Questions and answers on a minibinder for dTTP/UTP pyrophosphatase

The surface in question is a broad, mostly polar face of the enzyme dTTP/UTP pyrophosphatase from Bacillota. Several loops rich in charged side chains lie beside one end of a helix and the edge of a short strand, with a few small and greasy patches between them. The binder is a minibinder of 84 residues, and two of its helices and its loops supply the residues discussed here. Every structure and every binding effect described below is a computer's prediction; none has been measured in a laboratory.

The target sequence, which may be one domain of the protein: MSLILASASPRRRELLSYITEDFTVIPATVEEKPDLSLPRNETVIRIAQKKGLEVSQKHTDSIVIGADTMVFCGTAALGKPKNCDDAARMLRLLSGKTHQVITAAVIALNGKAERSFAEITDVEFYALSEKEIDLYVQSGEPMDKAGAYGIQGRGSLLVKGIRGDYYNVMGLPVSRLYRELQNLDTALQTE

The starting binder sequence: FLEELKELFQKFKNDDEAYTEVYEALRNIKQYEEMVKKGQLNKEEEEAYDEYFEAKIEKLKEKLEKEEKRGGRRGGDDDDDDDN

The two are predicted to dock like this:
């Protein structure tokens, strides 16, 4: 059975390669607003499911991995910034605080979500000056990342510490995903 | 797709709602071209990326049209505006 990553994210492509290099990238095209009336984990899982199911419906003989990442700080839910001003706003909100990064992963088969989970990592920021924020936004690094930062690269300088899975912050909780893929493979073989 | 996306990018202001979406799309197509150059994609993957970029460009054109109709409003504290 072949494996598909339903994400255009270069970070997720890299992370999945830690499990196996034998997969195909077929990006999902669906765009979905988060339903913030749901619990946070379910909000992120639903988006990951939509991405995984779009691709799974077209590739019924393959296992499809869908994923989505969101950042939560206090009552705020943060996706990718809309523009540079929005990126700066997000960084001001995160400055000097601990926030949650939640990445959901979905394992889909035959247009059905066989396994869905969300992983939570707490991330603490240093207090950031406006100059630090402006320089980081000008670098362009925030623009394709939830919460307007990446834990790799220049964004590493903003992070005081984490509790949880580092790779979850990068965009894919690969250790948990590996375990779920093993469990699914075992279940399929026992039928 | 690159030339069309470049032309589209020139029409977005850096405070428009979809600015980062266009910026990300430009980055993604440059990475895609690198992967094609290196022979890292099969035909199925190339077709999937083509579909992805076509859908992205269409969506961005819709978003640009909304920005021009709104007179450059960025959706500050106006919760009554429709974001679609």
């Amino acid at each position: 059975m072949s494996l598909i990553l339903a994400s255009a994210s270069p970070r997720r492509r890299e992370l999945l390669s830690y499990i196996t290099e034998d997969f195909t990238v077929i990006p999902a095209t669906v765009e979905e607003k988060p339903d913030l009336s749901l619990p946070r984990n379910e909000t992120v899982i639903r988006i990951a499911q939509k991405k995984g199911l779009e691709v799974s419906q077209k590739h019924t003989d393959s296992i499809v991995i869908g994923a989505d990442t969101m950042v939560f700080c206090g009552t705020a839910a943060l996706g990718k910034p809309k523009n540079c001003d929005d990126a700066a706003r997000m960084l001001r909100l995160l400055s000097g605080k601990t926030h949650q990064v939640i990445t959901a992963a979905v394992i889909a088969l035959n247009g059905k979500a066989e396994r869905s989970f969300a992983e939570i990592t707490d991330v603490e920021f240093y207090a950031l000056s406006e100059k630090e924020i402006d320089l980081y936004v000008q670098s362009g690094e925030p623009m394709d990342k939830a919460g307007a930062y990446g834990i790799q690269g220049r964004g590493s300088l903003l992070v005081k510490g984490i509790r949880g899975d580092y790779y979850n912050v990068m965009g894919l909780p690969v250790s948990r995903l590996y375990r779920e893929l093993q469990n699914l493979d075992t279940a399929l073989q026992t039928e | 797709f690159l030339e069309e996306l470049k032309e589209l990018f020139q029409k977005f202001k850096n405070d428009d709602e979809a600015y980062t979406e266009v910026y990300e799309a430009l980055r993604n197509i440059k990475q895609y071209e690198e992967m094609v150059k290196k022979g890292q994609l099969n035909k199925e993957e190339e077709e999937a990326y083509d579909e992805y970029f076509e859908a992205k460009i269409e969506k961005l054109k819709e978003k640009l049209e909304k920005e021009e109709k709104r007179g450059g409003r960025r959706g500050g504290d106006d919760d009554d505006d429709d974001d679609n």

Each design below changes the parent sequence, meaning the best predicted design so far. At first that is the starting binder, for which the model settles on no reliable placement, so its contacts cannot be described.

How would Asp79 to Lys, in the binder's C-terminal loop, change the interaction with the target?

Result: It likely wouldn't change it, by prediction, and the parent sequence stays as it was. The substitution swaps a negative charge for a positive one. Neither version is placed reliably against the target, so no contact can explain the tie.

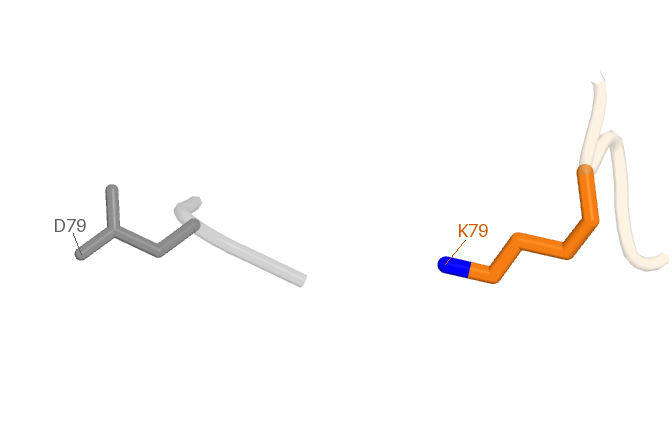
Close-up of Asp79 to Lys, with the old side chain in gray, the new one in orange and target residues in blue, though none is close enough to be drawn. Each close-up shows one of several predicted models, with close polar atoms joined by dashes; the text counts only contacts that most of the models share.

Can I order Glu17 to Tyr, in the binder's helix 2, without worrying about losing binding?

Result: No, predicted binding drops, and Glu17 stays. The substitution trades a negative charge for a large aromatic ring. The placement is unreliable before and after, so the contacts do not show why. Losing the charge may matter on a surface with many lysines and arginines.

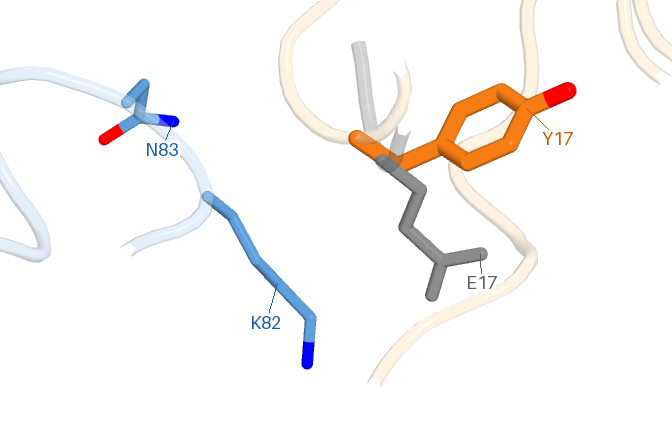
Close-up of Glu17 to Tyr, with the target's Lys82 and Asn83.

I would appreciate it if you could let me know whether the Gln40 to Leu substitution, in the loop between helices 2 and 3, tends to improve or spoil binding to the target.

Result: It tends to spoil it, according to the model, so Gln40 is kept. A polar side chain becomes a greasy one of similar size. With neither version confidently docked, the cause stays open; lost polarity is one possibility.

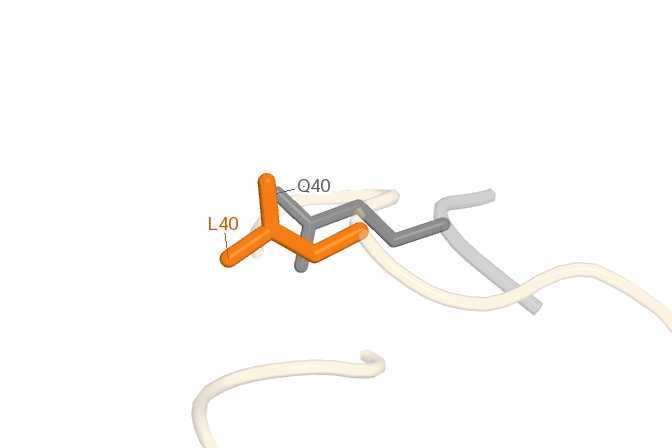
Close-up of Gln40 to Leu, with no target residue close enough to be drawn.

Is Ala48 to Leu, in the binder's helix 3, tolerated without loss of affinity?

Result: No, predicted affinity is lost, and the parent sequence keeps Ala48. No dependable contacts are available for either residue. Leucine is much bulkier than alanine, so crowding is a reasonable guess, but no more than that.

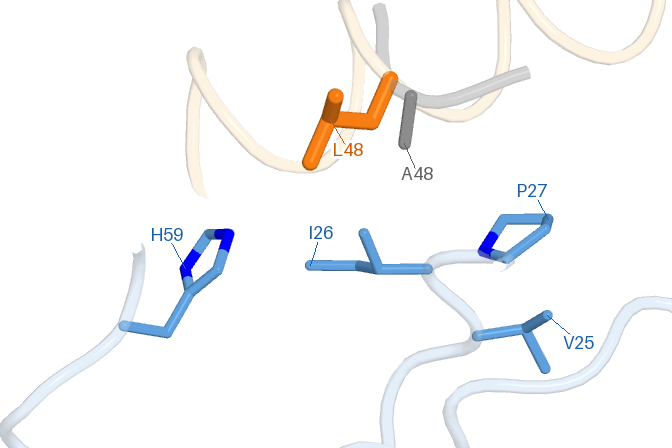
Close-up of Ala48 to Leu, with the target's Val25, Ile26, Pro27 and His59.

How would Tyr23 to Gly, in helix 2, change the interaction with the target?

Result: It would weaken it, the model predicts, so Tyr23 remains. Glycine removes the whole aromatic side chain, and with it any contact the ring could make. That is an inference from size alone, since neither version has a trustworthy placement.

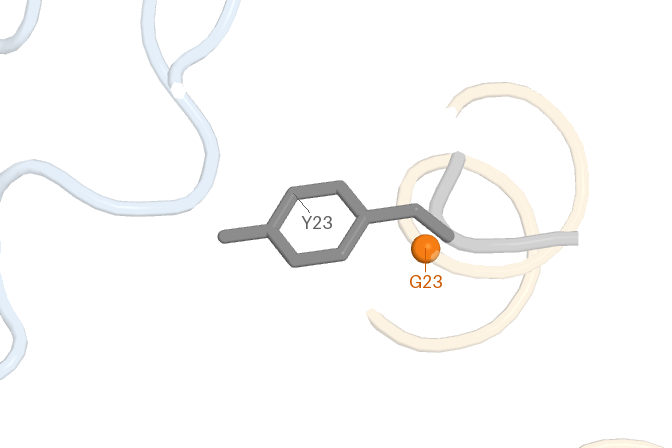
Close-up of Tyr23 to Gly, with no target residue close enough to be drawn.

Can I order Tyr49 to Phe, in helix 3, without worrying about losing binding?

Result: Yes, predicted binding should hold steady, though with no gain the parent sequence keeps Tyr49. The substitution removes only a hydroxyl group and leaves the ring. That small difference may be why the two come out level, but no reliable contacts are there to confirm it.

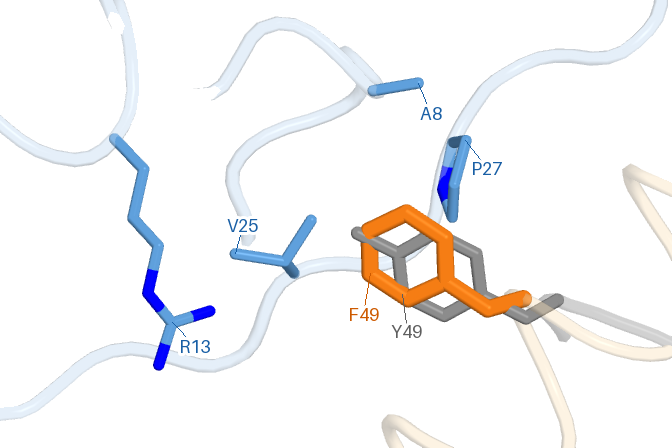
Close-up of Tyr49 to Phe, with the target's Ala8, Arg13, Val25 and Pro27.

I would appreciate it if you could let me know whether the Glu51 to Asp substitution, also in helix 3, tends to improve or spoil binding to the target.

Result: It seems to do neither in the prediction, and Glu51 is retained. Aspartate is one carbon shorter but carries the same negative charge, which probably accounts for the small effect. Again, neither side chain can be assigned a contact.

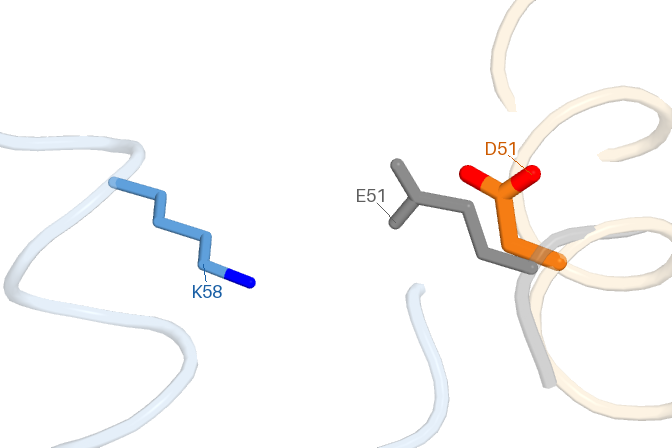
Close-up of Glu51 to Asp, with the target's Lys58.

Is Thr20 to Asp, in helix 2, tolerated without loss of affinity?

Result: No, affinity is predicted to fall, and Thr20 stays. The substitution puts a full negative charge where there was a small neutral side chain. The model gives no dependable contacts for either, so the reason for the drop remains unknown.

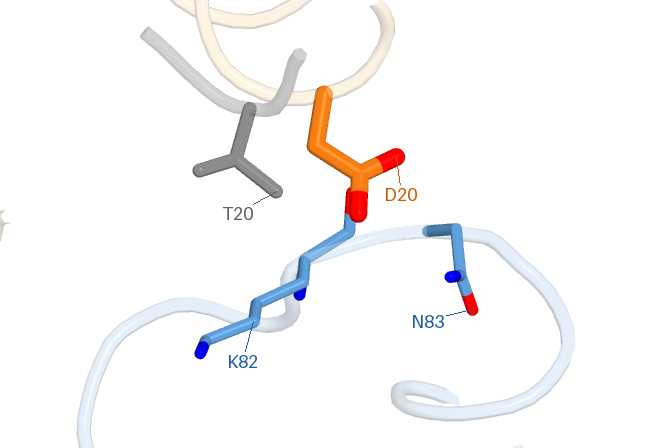
Close-up of Thr20 to Asp, with the target's Lys82 and Asn83.

How would Glu24 to Arg, in helix 2, change the interaction with the target?

Result: It would strengthen it, by prediction, and Arg24 joins the parent sequence. Glu24 had no reliable contacts, whereas the new design is placed with confidence. Arg24 rests against the target's Lys80 and Asp144, and its side chain hydrogen-bonds to the backbone of the target's Pro81 and Met143. Its positive charge does sit near that of Lys80. The long, hydrogen-bonding side chain and the nearby negative Asp144 probably outweigh this.

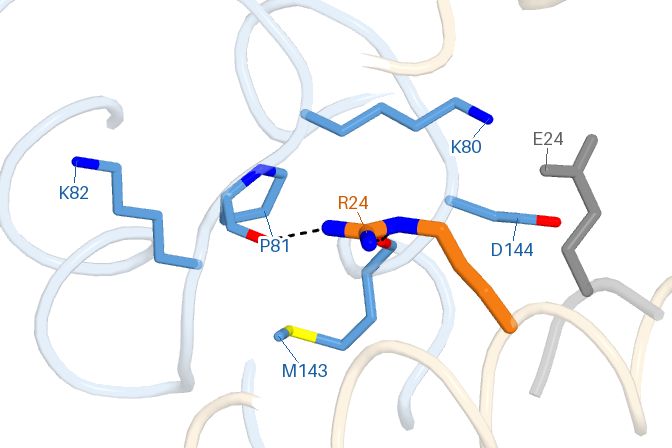
Close-up of Glu24 to Arg, with the target's Lys80, Pro81, Lys82, Met143 and Asp144.

Can I order Arg27 to Lys, one helical turn further along helix 2, without worrying about losing binding?

Result: Yes, predicted binding should improve, and Lys27 is carried forward. The arginine's side chain hydrogen-bonded to the backbone of the target's Gly140. Lysine gives that up but lies against the target's Asp144 and forms a salt bridge with it, despite having the positive Lys145 nearby. The new pairing of opposite charges is the likely benefit. Elsewhere, the binder's Tyr49 loses a hydrogen bond to the backbone of the target's Ala8.

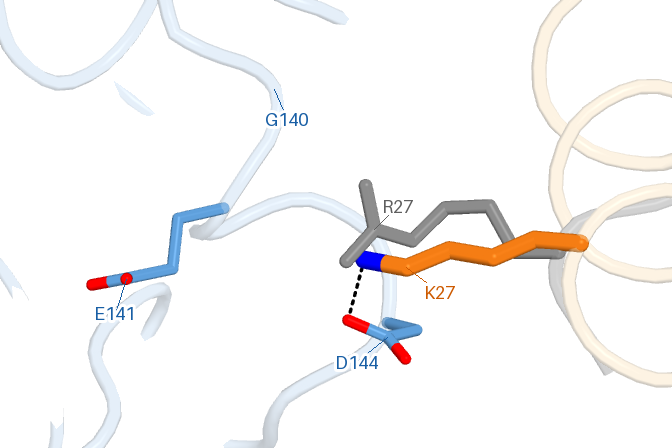
Close-up of Arg27 to Lys, with the target's Gly140, Glu141 and Asp144.

I would appreciate it if you could let me know whether the Glu45 to Phe substitution, at the start of helix 3, tends to improve or spoil binding to the target.

Result: It tends to spoil it badly, the model predicts, so Glu45 stays. In the parent sequence, Glu45 forms a salt bridge with the target's Arg13, lies against Thr24 and Val25, and hydrogen-bonds through its side chain to the backbone of Val25. With phenylalanine the reliable placement disappears. Its side chain can offer neither the charge nor the hydrogen bond, which probably explains much of the loss.

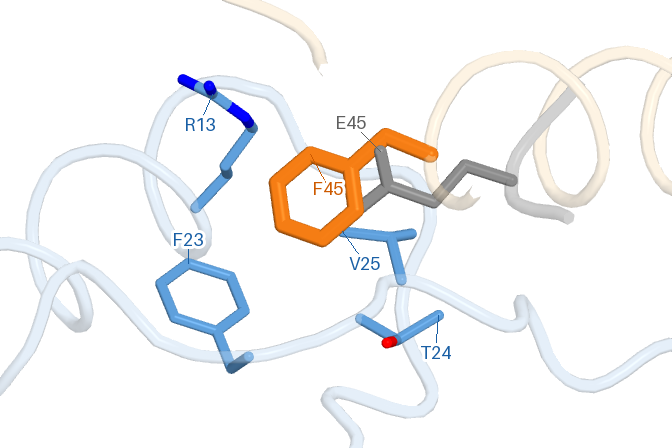
Close-up of Glu45 to Phe, with the target's Arg13, Phe23, Thr24 and Val25.

Are Ala55 to Ile and Lys59 to Arg, both in helix 3, and Gly76 to Met, in the C-terminal loop, tolerated together without loss of affinity?

Result: Yes, and predicted affinity even improves, so all three substitutions are carried forward. Residue 55 touches the target's Thr29 before and after. Residue 59 keeps its side-chain hydrogen bond to the backbone of Thr29 and its contact with Glu31, and as arginine it adds a salt bridge with Glu31. Residue 76 has no lasting contact either way. Away from these sites, the binder's Tyr23 now meets the target's Met143, and its Asp82 pairs with Lys80. The extra charge pairing may help, but the design does not separate the three contributions.

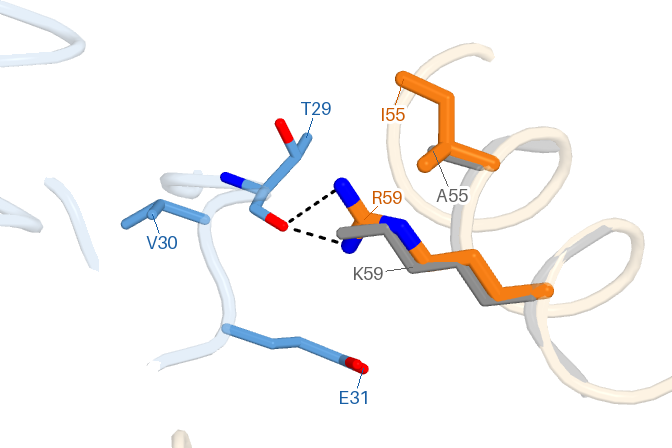
Close-up of Lys59 to Arg and Ala55 to Ile, with the target's Thr29, Val30 and Glu31.

How would Leu41 to Trp, in the loop between helices 2 and 3, combined with Asp77 to Val and Asp81 to Glu in the C-terminal loop, change the interaction with the target?

Result: It would weaken it greatly, by prediction, and none of the three is kept. Leu41 only grazed the target's Arg13, and Trp41 finds no lasting contact. Asp77 had a salt bridge with the target's Lys33, which uncharged valine cannot make. Asp81 had hydrogen bonds to Ser7 and to the backbone of Ala8, plus a salt bridge with Arg12; glutamate keeps the charge but holds none of these. The binder's Asp83 also loses its hydrogen bond to Ser9. The lost acidic contacts are a plausible cause, though the blame cannot be divided.

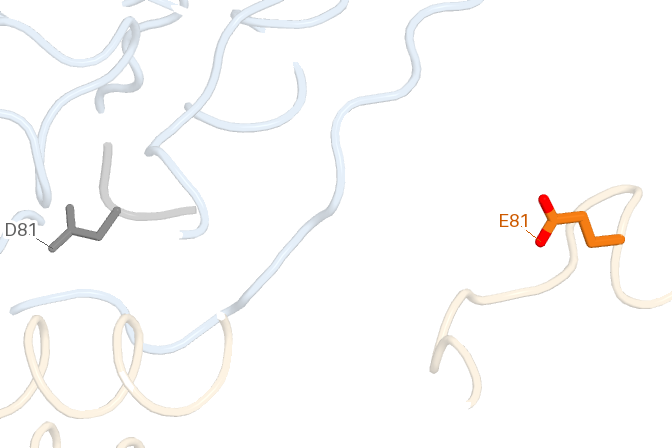
Close-up of Asp81 to Glu, with no target residue close enough to be drawn.

Can I order Arg24 to Tyr in helix 2, Tyr49 to Ile in helix 3 and Asp83 to Ser in the C-terminal loop, all together, without worrying about losing binding?

Result: No, predicted binding drops sharply, and the parent sequence keeps all three original residues. Arg24 was touching the target's Lys80, Met143 and Asp144 and hydrogen-bonding to the backbone of Pro81 and Met143. Tyr49 lay against Ala8, Val25 and Pro27. Asp83 bonded to Ser9 and formed a salt bridge with Arg11. After the substitutions, no reliable placement remains. Two charged side chains and one aromatic ring go at once, which probably costs a good deal, but no single change can be held responsible.

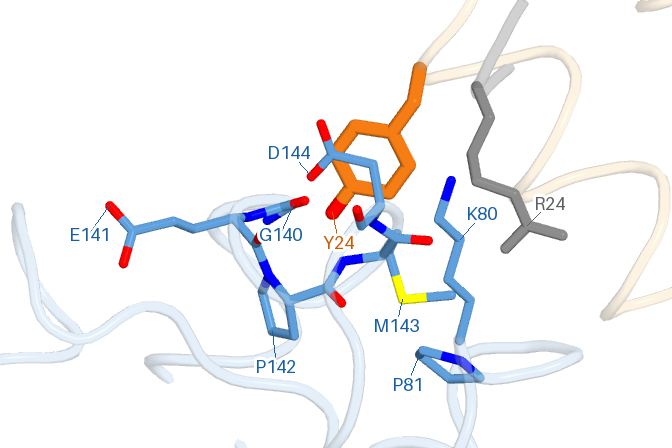
Close-up of Arg24 to Tyr, with the target's Lys80, Pro81, Gly140, Glu141, Pro142, Met143 and Asp144.

I would appreciate it if you could let me know whether the combined substitution of Met35 to Glu in helix 2, Ile55 to Leu in helix 3 and Asp77 to Tyr in the C-terminal loop tends to improve or spoil binding to the target.

Result: It tends to spoil it, the model predicts, so none is adopted. Met35 only brushed the target's Arg13, while Glu35 forms a salt bridge with it. Leu55 touches Thr29 just as Ile55 did. Tyr77 loses the contact and salt bridge that Asp77 had with Lys33. The binder's Tyr23 also leaves Met143, and the backbone of its Gln40 loses a hydrogen bond to Arg13. The gain at position 35 evidently does not make up for the rest, and the lost charge at position 77 may contribute.

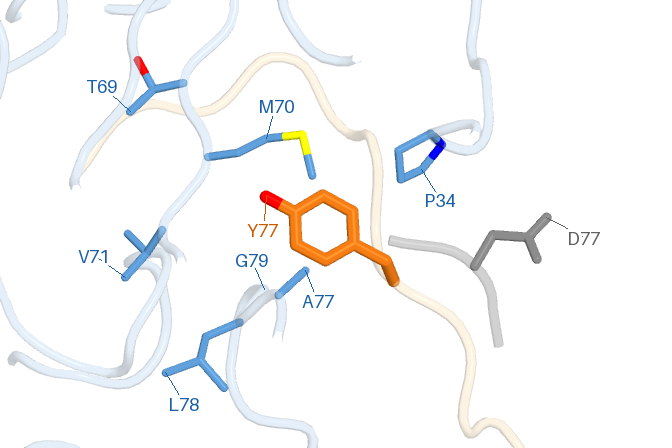
Close-up of Asp77 to Tyr, with nearby target residues including Pro34, Thr69, Met70, Val71 and Leu78.

Is Glu45 to Asp, at the start of helix 3, tolerated without loss of affinity?

Result: No, some predicted affinity is lost, and Glu45 stays. Aspartate still hydrogen-bonds to the backbone of the target's Val25, but the salt bridge with Arg13 and the contacts with Thr24 and Val25 are gone. Its shorter side chain probably reaches less of the surface. New contacts elsewhere, from the binder's Met35 to Pro10, Leu41 to Arg13 and Tyr49 to the backbone of Ala8, do not rescue the design.

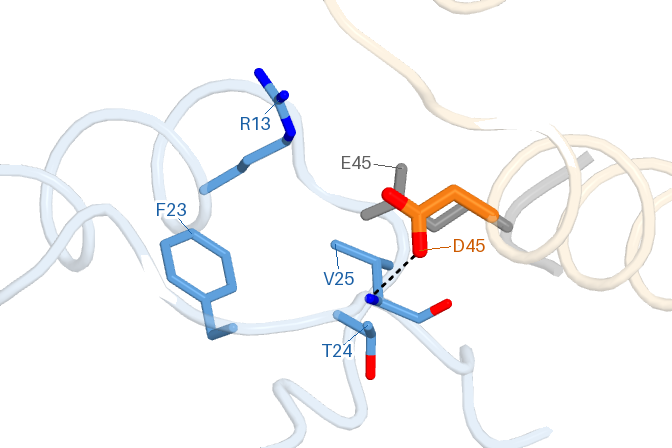
Close-up of Glu45 to Asp, with the target's Arg13, Phe23, Thr24 and Val25.

How would Leu26 to Ala in helix 2, Glu44 to Lys in helix 3 and Asp79 to Lys in the C-terminal loop, made together, change the interaction with the target?

Result: It would strengthen it, by prediction, and all three are carried forward. Residue 26 has no lasting contact before or after. Residue 44 merely skims Thr24 and Ile26 either way, losing a light touch on His59. Asp79 gave up a salt bridge with the target's Lys80, but also an unfavorable closeness to the negative Glu31. Elsewhere, the binder's Asp16 gains a hydrogen bond to Asn83, Lys27 one to the backbone of Gly140, and Tyr49 one to the backbone of Ala8. Arg24 loses contact with Met143, and Asp82 its salt bridge with Lys80. The edited positions themselves do not explain the gain, and it cannot be assigned to any one of them.

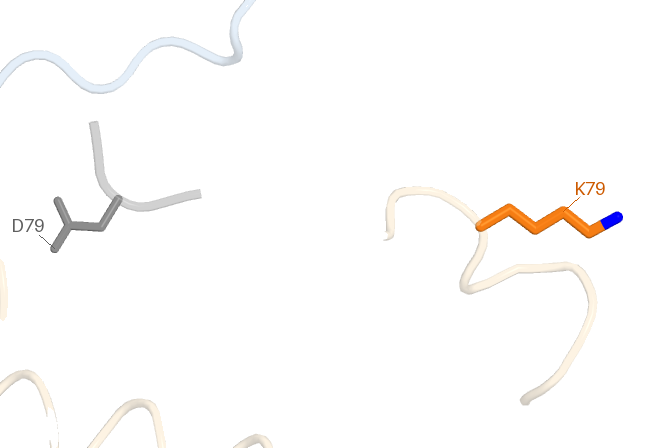
Close-up of Asp79 to Lys, with no target residue close enough to be drawn.

Which design is best overall? It is this last one, predicted to be far better than the starting binder and placed with confidence. It carries Arg24, Ala26, Lys27, Lys44, Ile55, Arg59, Met76 and Lys79: FLEELKELFQKFKNDDEAYTEVYRAAKNIKQYEEMVKKGQLNKKEEEAYDEYFEIKIERLKEKLEKEEKRGGRRGMDDKDDDDN

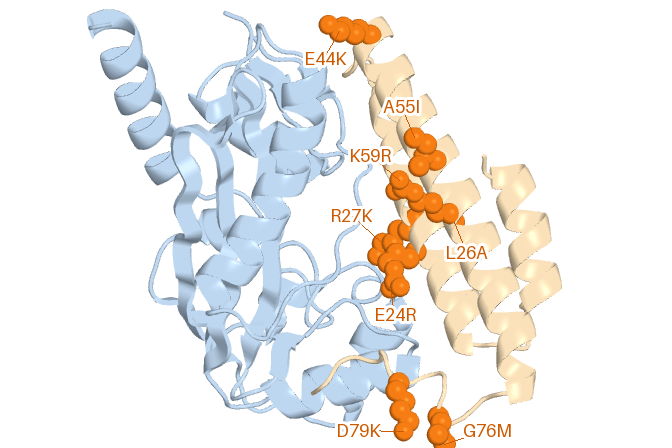
The whole final complex, with the target in pale blue, the binder in pale orange and the side chains that differ from the start as orange spheres.

What does this target want from a binder? The predictions favor two helices that share the work. On helix 2, position 24 wants a long, positive side chain that can reach the backbone of Pro81 and Met143 beside Asp144, and position 27 favors lysine, paired with Asp144. Thr20 and Tyr23 are best left alone: in the final model they meet Lys82 with Asn83, and Met143, respectively. Glu17, near Lys82, is also better kept than made aromatic.

On helix 3, position 45 wants glutamate in particular, since both a shorter acid and an aromatic ring are predicted to do worse. Ala48 should stay small beside Ile26. Position 49 accepts tyrosine or phenylalanine in the early test, and an aromatic ring there suits Ala8, Val25 and Pro27; isoleucine appeared only in a failed combination. Arginine at position 59 can pair with Glu31, though its benefit was never isolated.

In the loops, Gln40 is better kept than made greasy. It also seems prudent to leave the acidic residues at 77, 81 and 83 in place, with the caution that they were changed only in groups. Above all, the predictions advise against giving up a well-placed charge for a greasy or aromatic side chain on this highly charged surface.